The target was a cold-shock DNA-binding domain protein from Alphaproteobacteria.

Target sequence: MKLETNRMSQGTVKWFNTQKGYGFIDPDDSGNDVFVHITAVQNSGLNGLNEGQKVTYELEEQRNGKMAAVNLEVVE

Starting antibody Fv, numbered sequentially along each chain: VH: EVQLVESGGGLVQPGGSLRLSCAASGFTFDWHDMNWVRQAPGKGLEWVSWINLAFGLAYYADSVKGRFTISRDNAKNSLSLQMNSLRDEDTAVYYCAREIVGTRYYTIDVWGQGTTVTVSS VL: DIQMTQSPSSVSASVGDRVTITCRASQGISNGLAWYQQKPGKAPKFLIYAASSLQSGVPSRFSGSGSGTDFTLTISSLQPEDFATYYCLQDKNFPLTFGGGTKVEIK

In silico complex, binder last:
Amino acid sequence: MKLETNRMSQGTVKWFNTQKGYGFIDPDDSGNDVFVHITAVQNSGLNGLNEGQKVTYELEEQRNGKMAAVNLEVVE
Amino acid sequence: EVQLVESGGGLVQPGGSLRLSCAASGFTFDWHDMNWVRQAPGKGLEWVSWINLAFGLAYYADSVKGRFTISRDNAKNSLSLQMNSLRDEDTAVYYCAREIVGTRYYTIDVWGQGTTVTVSS
Amino acid sequence: DIQMTQSPSSVSASVGDRVTITCRASQGISNGLAWYQQKPGKAPKFLIYAASSLQSGVPSRFSGSGSGTDFTLTISSLQPEDFATYYCLQDKNFPLTFGGGTKVEIK
């Protein structure tokens, strides 16, 4: 039985480009960089992300089978 | 296999219109910003236009601004370039070009084979 | 707009030669510079991004260097398949701008 609550991942914004409409997060746990779409940022109540910001996020599988960050919150 | 296949090139008179299409396959199209780049016969490469992955924002070279419209249909994995008010200087091979994912810059990593547009009387 | 001045426009070289191609930006572009190879009748092939990062599958005889305004592509030991035209691309800011190209020809 799965009783696991949502585990928020944490990482540092590597870069985010509002014109491109996406960016990447460097995860704290030494995983591959995590894609973040501007729509997920806006749905999280944020206008954008800045390089070096610490964020918490959830990983969501996209229709292409790849993982992206959603439900973001800025920590610092 | 990543592929970009352009179509819609041809011969047209000055003042005419053409619509170019690019069919994308082998990758997640809606994760990539996209470009058109052209090359006039015997000349260098010239960037024409760019569209973001969500089709809400586009940029154009000054030489085509107001005459060309880039668009994309992410459900159909297609990129398009509507070209109006064509001029002799628009004669070129037109390349569909994919932007790489993972850098902060607008780096092109994949090119189609090109489609030829000839504007002449 | 950022102008890219690429030089030389052509170079005649022999197999085994070291070839150096330069691009100069009219204003600072950090490392927003990519390099492409194009053979006659073919689409360009992606070689280098971020001034110095080699794309997977590109032979190690290709290298890129530079930052700011002055950039260099070097082919350390020219091979027969390297005779082509090379272009730099400024890809930091719109409009994206290519250098004029450098044709590397067999001597």

All structures and binding effects here came from computation, not experiment.

## Mutant 1

Heavy-chain p.Asn52Asp put a negative charge in CDR-H2, where the asparagine had only grazed target Gln19 and Lys20. The change was predicted to impair binding, so the starting design remained the template. No reliable pose emerged to explain why, but a nearby lysine was evidently not enough to favor an acid here.

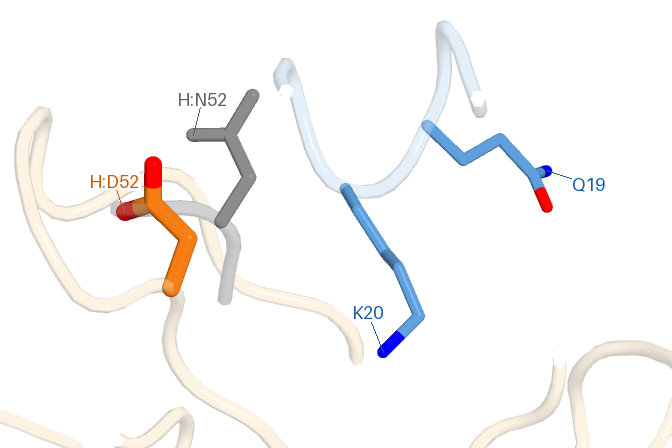
Heavy-chain p.Asn52Asp beside target Gln19 and Lys20, with the old side chain gray, the new one orange and target residues blue. Only one of the repeated predictions is pictured each time, with dashes for its possible hydrogen bonds; the text counts only contacts that most of the models share.

## Mutant 2

This mutant combined heavy-chain p.Asp30Ser, p.Trp31Tyr, p.Leu57Ile and p.Val101Met. Asp30 had formed a salt bridge with target Arg63, and Trp31 had rested against target Phe35, Gln62, Asn64 and Lys66. Leu57 had touched target Gln19, and Val101 target Tyr22 and Phe24.

Predicted binding stayed about the same, and the template was kept. Tyr31 hydrogen-bonded to target Asn64, Met101 only brushed target Tyr22, and Ser30 and Ile57 made no lasting contact. Gains elsewhere may have offset the losses: heavy-chain Asn52 bonded to the backbone of target Lys20, and heavy-chain Phe55 met target His37.

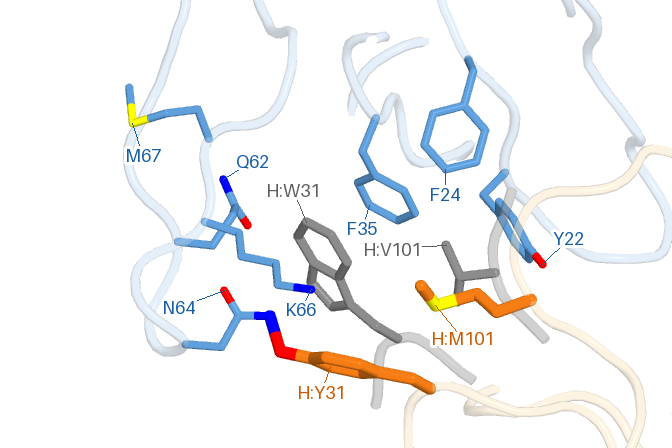
Heavy-chain p.Trp31Tyr and p.Val101Met near target Tyr22, Phe24, Phe35 and Asn64.

## Mutant 3

Heavy-chain p.Val101Met was tried alone, lengthening a CDR-H3 side chain that had lain against target Tyr22 and Phe24. It was predicted to leave binding essentially unchanged and was not adopted. Methionine touched target Tyr22 and Phe35, while a backbone hydrogen bond to that tyrosine passed from heavy-chain Ile100 to Gly102, apparently an even trade.

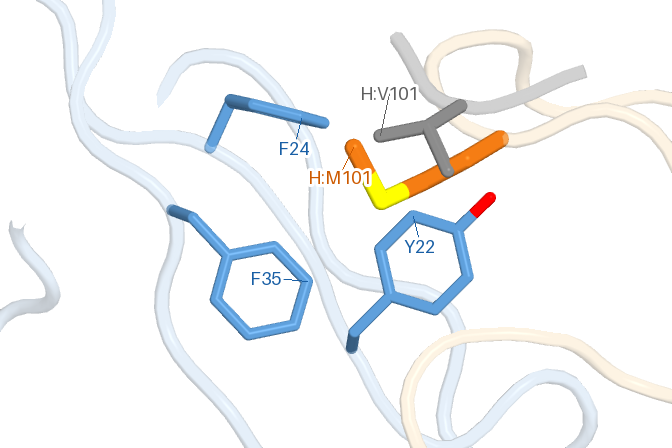
Heavy-chain p.Val101Met with target Tyr22, Phe24 and Phe35.

## Mutant 4

Heavy-chain p.Asp33Trp, p.Tyr59Gln, p.Thr103Leu and p.Arg104Phe came together. Asp33 had touched target Lys20, Tyr59 had hydrogen-bonded to target Gln19, and Thr103 had skimmed target Trp15, Lys20 and Tyr22. Arg104 had lain on target Trp15, bonded through its backbone to target Asn17 and formed a salt bridge with target Glu51.

The set was predicted to impair binding and was dropped. Its pose was uncertain. Replacing charged residues with aromatic rings may have cost charge complementarity, though no single change could be blamed.

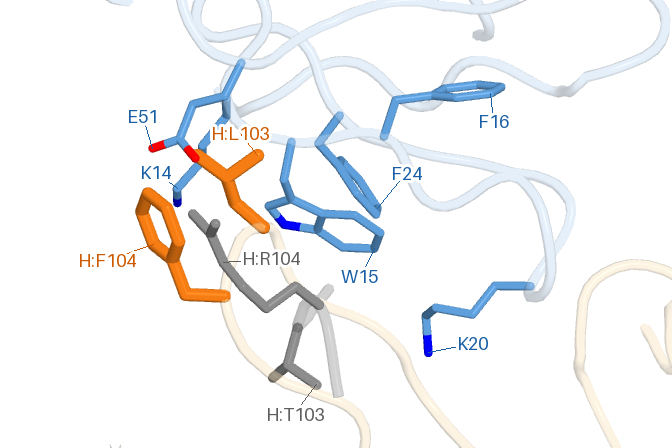
Heavy-chain p.Arg104Phe and p.Thr103Leu, overlaid on the template's pose, near target Trp15, Lys20 and Glu51.

## Mutant 5

Heavy-chain p.Glu99Gln neutralized a CDR-H3 residue that had formed a salt bridge with target Lys20. Little difference in binding was predicted, and the template stood. The new contacts could not be modelled reliably, so the result only hinted that this charge was dispensable in this background.

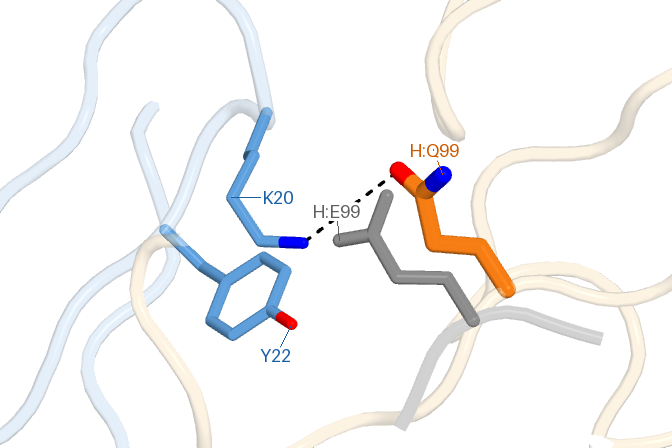
Heavy-chain p.Glu99Gln beside target Lys20 and Tyr22.

## Mutant 6

The changes were heavy-chain p.Trp50Tyr, p.Asn52Arg, p.Leu57Val and p.Tyr106Phe. Trp50 had pressed against target Gln19 and Lys20, Asn52 had grazed both, and Leu57 had touched the glutamine. Tyr106 had hydrogen-bonded to target Asn17 and Gln19 while lying against Lys20.

Together they were predicted to impair binding, and none was kept. There was no dependable pose, but an arginine near target Lys20 and the loss of the Tyr106 hydroxyl were both plausible costs.

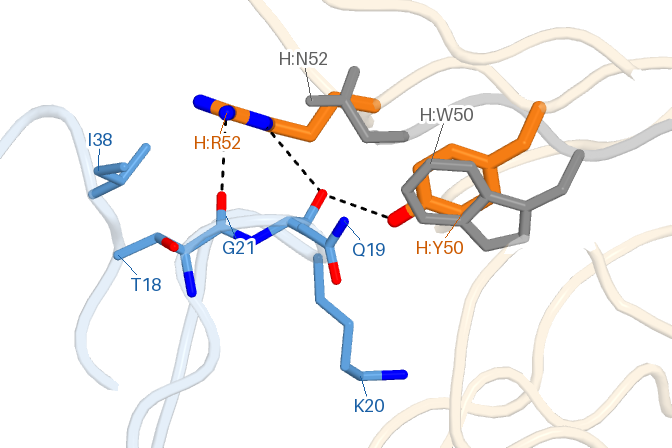
Heavy-chain p.Asn52Arg and p.Trp50Tyr around target Gln19, Lys20 and Gly21.

## Mutant 7

Heavy-chain p.Phe55Asp exchanged a CDR-H2 ring with no stable target contact for a small acid. It was predicted to improve binding greatly, and this mutant became the template.

Asp55 hydrogen-bonded to target His37, and heavy-chain Asp33 gained a salt bridge with target Lys20 and a hydrogen bond and packing with target Tyr22. Heavy-chain Thr28, Asp30 and Trp31 lost contacts with target Asn64, Arg63 and Phe35, respectively. A carboxylate can accept a hydrogen bond from histidine, and this pairing probably helped seat the antibody more favorably.

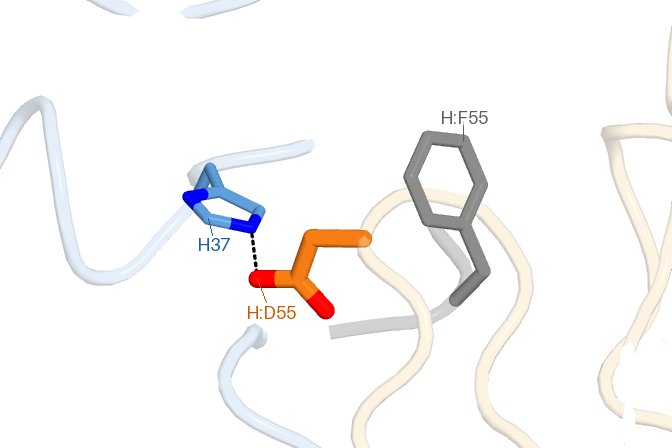
Heavy-chain p.Phe55Asp with target His37, the old binder overlaid on the new pose.

## Mutant 8

Heavy-chain p.Asp33Glu lengthened the CDR-H1 acid that had engaged target Lys20 and Tyr22. The change was predicted to impair binding severely, so the template kept its aspartate. No trustworthy pose was found. Since the charge was preserved, the position seemed to depend on reach and geometry, with little room for an extra methylene.

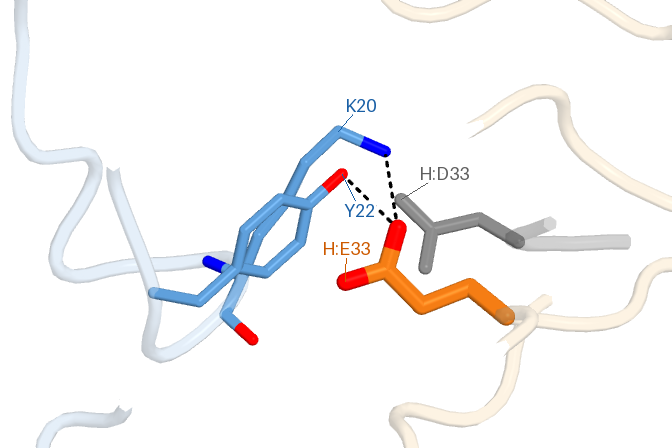
Heavy-chain p.Asp33Glu next to target Lys20 and Tyr22.

## Mutant 9

This mutant carried heavy-chain p.Asp30Ser, p.Asp33Arg, p.Tyr59Arg and p.Tyr106Phe. Asp30 had hydrogen-bonded to target Asn64, Asp33 had held target Lys20 and Tyr22, Tyr59 had touched target Gln19, and Tyr106 had engaged target Asn17, Gln19 and Lys20.

The combination was predicted to impair binding sharply and was set aside. Its contacts were unresolved. Reversing the charge opposite target Lys20 was a likely contributor, although that change was not isolated.

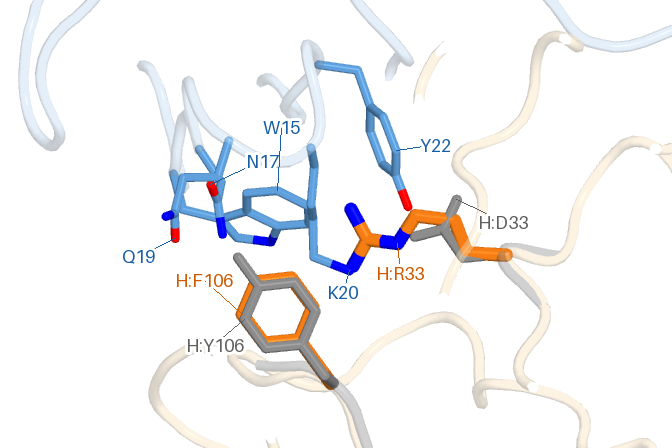
Heavy-chain p.Asp33Arg and p.Tyr106Phe, overlaid on the template's pose, with target Asn17, Gln19, Lys20 and Tyr22.

## Mutant 10

Heavy-chain p.Leu53Val, p.Leu57Ile, p.Arg104Lys and p.Tyr106Phe were all chemically conservative. Leu53 had packed against target Tyr22 and Phe35, and Leu57 had skimmed target Gln19 through Gly21. Arg104 had contacted target Lys14, Trp15, Asn17 and Glu51, and Tyr106 target Asn17, Gln19 and Lys20.

These changes were predicted to impair binding greatly, leaving the template in place. In a shifted pose, Val53 lost steady contact, Ile57 grazed target Gln19, and Phe106 kept its packing but lacked the hydrogen bonds. Lys104 retained its predecessor's contacts except the bond to the backbone of target Lys14. Several small losses may have added up.

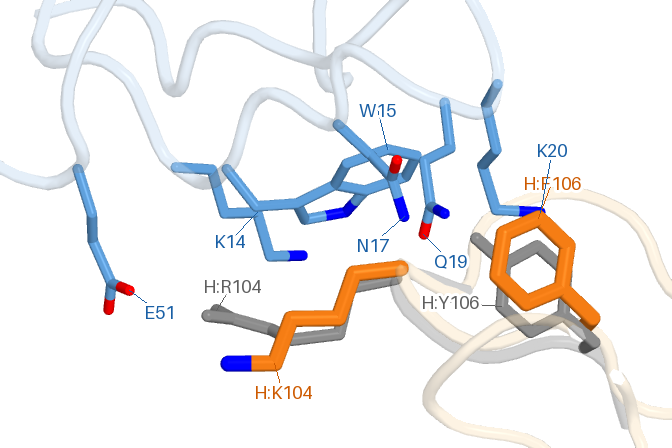
Heavy-chain p.Arg104Lys and p.Tyr106Phe among target Trp15, Asn17, Gln19, Lys20 and Glu51.

## Mutant 11

Heavy-chain p.Asp55Ser substituted a hydroxyl for the carboxylate bonded to target His37. Serine was predicted to impair binding markedly and was not retained. The pose was unreliable, but the outcome suggested that being small and polar was insufficient without aspartate's charge or reach.

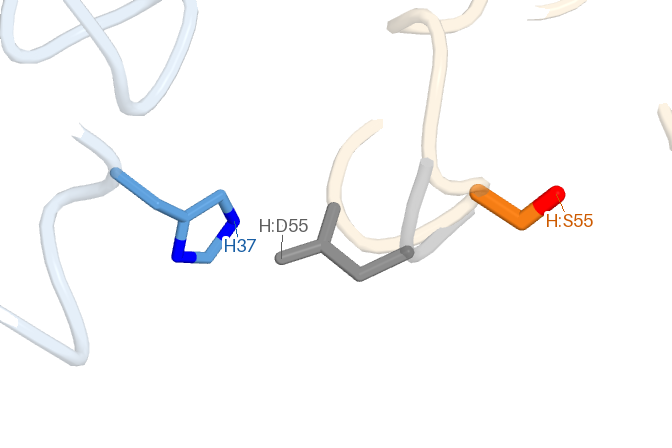
Heavy-chain p.Asp55Ser, overlaid on the template's pose, beside target His37.

## Mutant 12

Heavy-chain p.Leu53Ile moved the branch point of a CDR-H2 side chain lying against target Tyr22 and Phe35. This was predicted to impair binding, so leucine stayed. Isoleucine touched the same rings, and the contacts alone did not explain the difference. Branching near the backbone, which valine shares, may have fitted less well.

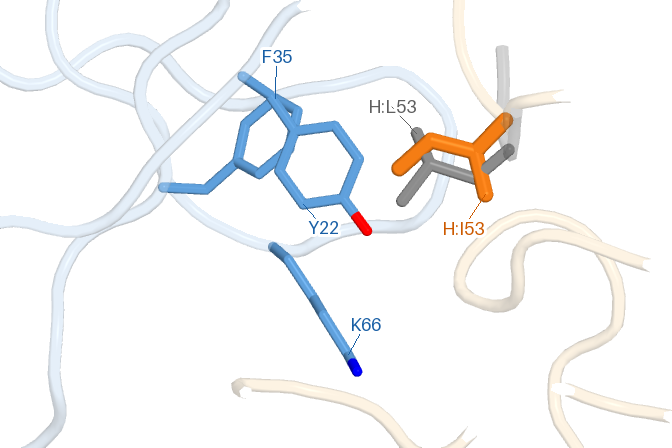
Heavy-chain p.Leu53Ile with target Tyr22, Phe35 and Lys66.

## Mutant 13

Heavy-chain p.Leu53Phe placed a ring where leucine had met target Tyr22 and Phe35. It was predicted to improve binding and joined Asp55 in the template.

Phe53 kept those partners. Heavy-chain Trp31 and Ala54 now also packed against target Phe35, and heavy-chain Tyr59 hydrogen-bonded to the backbone of target Gln19. A broad, flat side chain probably matched this aromatic patch better than the branched aliphatic ones did.

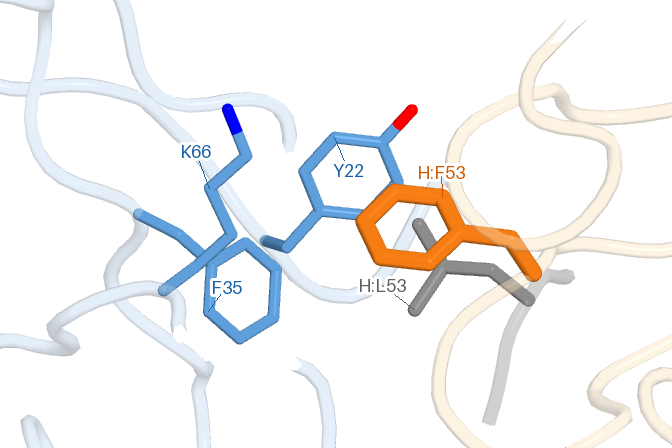
Heavy-chain p.Leu53Phe with target Tyr22, Phe35 and Lys66.

## Mutant 14

Heavy-chain p.Leu57Pro altered a CDR-H2 residue in light contact with target Gln19, Lys20 and Gly21. Proline was predicted to impair binding severely and was discarded. No credible pose resulted. Because proline restricts the backbone and lacks an amide hydrogen, it may have distorted the loop carrying heavy-chain Phe53 and Asp55.

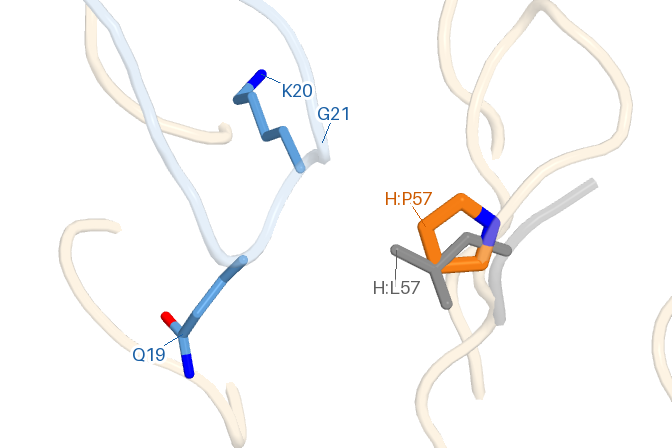
Heavy-chain p.Leu57Pro, overlaid on the template's pose, near target Gln19, Lys20 and Gly21.

## Mutant 15

Heavy-chain p.Asp55Arg reversed the charge of the residue hydrogen-bonded to target His37. The reversal was predicted to impair binding greatly, and the template was unchanged. The complex could not be modelled with confidence, but the result fitted a preference for a short acid, which phenylalanine, serine and arginine could not satisfy.

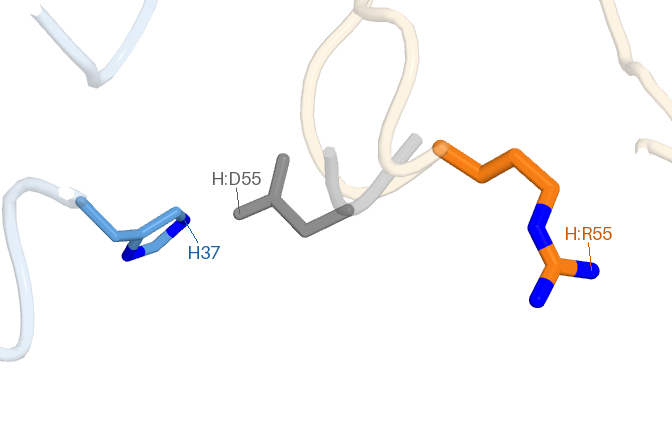
Heavy-chain p.Asp55Arg, overlaid on the template's pose, beside target His37.

## Mutant 16

Heavy-chain p.Thr103Asn and p.Tyr105Ser in CDR-H3 were combined with light-chain p.Asn93Asp and p.Phe94Ile in CDR-L3. Both heavy-chain residues had bonded through their backbones to target Lys20. Light-chain Asn93 had brushed target Gln19, and Phe94 had packed against it.

The set was predicted to improve binding, and all four changes entered the template. Those contacts persisted, and light-chain Ile94 added a backbone hydrogen bond to target Gln19. Heavy-chain Asp30 gained a backbone bond to target Lys66, Phe53 packed against that lysine, and Trp31 reached target Phe24, while Tyr106 lost its bond to target Asn17. A subtle resettling of the interface may have been responsible, but no individual change could be credited.

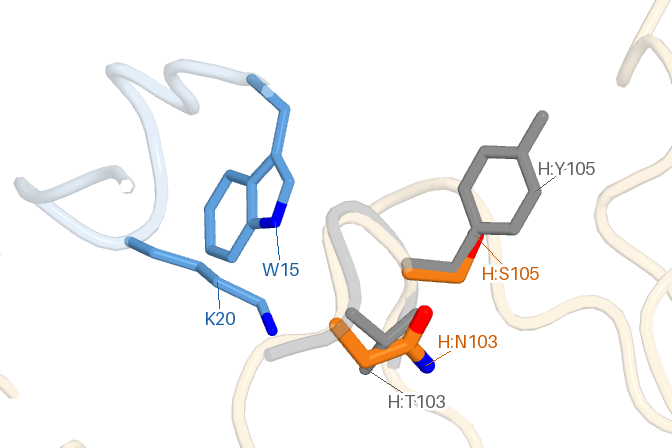
Heavy-chain p.Thr103Asn and p.Tyr105Ser with target Trp15 and Lys20.

## Mutant 17

Heavy-chain p.Leu57Asn put an amide where leucine had skimmed target Gln19, Lys20 and Gly21. It was predicted to impair binding and was not carried forward. Asn57 made no stable contact, and packing was lost between heavy-chain Asp55 and target His37 and between heavy-chain Tyr106 and target Gln19. Like the proline result, this suggested that leucine mainly supported its neighbors.

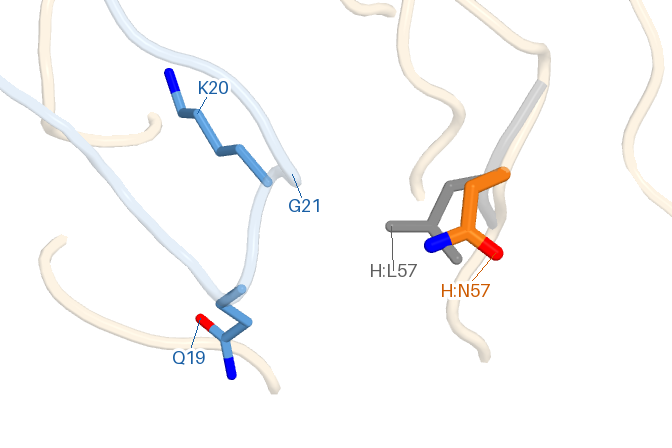
Heavy-chain p.Leu57Asn near target Gln19, Lys20 and Gly21.

## Final design

Mutant 16 ranked best and was predicted to bind far better than the starting design. It carried heavy-chain p.Leu53Phe, p.Phe55Asp, p.Thr103Asn and p.Tyr105Ser, with light-chain p.Asn93Asp and p.Phe94Ile, and its interface was modelled with confidence.

Final sequence: VH: EVQLVESGGGLVQPGGSLRLSCAASGFTFDWHDMNWVRQAPGKGLEWVSWINFADGLAYYADSVKGRFTISRDNAKNSLSLQMNSLRDEDTAVYYCAREIVGNRSYTIDVWGQGTTVTVSS VL: DIQMTQSPSSVSASVGDRVTITCRASQGISNGLAWYQQKPGKAPKFLIYAASSLQSGVPSRFSGSGSGTDFTLTISSLQPEDFATYYCLQDKDIPLTFGGGTKVEIK

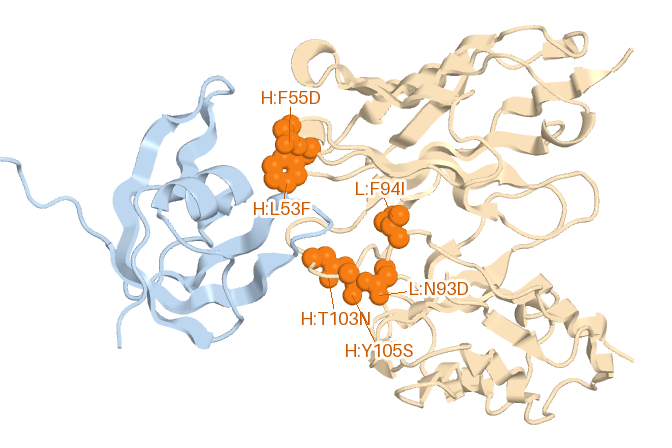
The whole final complex, with the target pale blue, the binder pale orange and side chains that differ from the start as orange spheres.

## What the predictions favored

On the target's strands, the predictions favored an aspartate at heavy-chain 55 facing target His37, and an aromatic ring at heavy-chain 53 against target Tyr22, Phe35 and Lys66. Single changes supported both. Heavy-chain Trp31 extended the aromatic packing, and heavy-chain Asp30 paired with target Lys66.

Around target Gln19 and Lys20, they favored closely fitted polar contacts, especially from the short acid at heavy-chain 33. Heavy-chain Trp50, Asn52, Tyr59, Glu99 and Tyr106 surrounded this loop, although neutralizing Glu99 had made little difference in the starting design. Heavy-chain 103 and 105 and light-chain 94 bonded through their backbones and accepted new side chains as a group. Nearby, heavy-chain Arg104 offered length for target Trp15 and positive charge for target Glu51.

In the heavy chain, the predictions argued against a longer side chain at 33, aspartate at 52, branching near the backbone at 53, loss of the acid at 55, and proline or asparagine in place of Leu57. Every mutant lacking the Tyr106 hydroxyl also fared worse, though that change was never tested alone.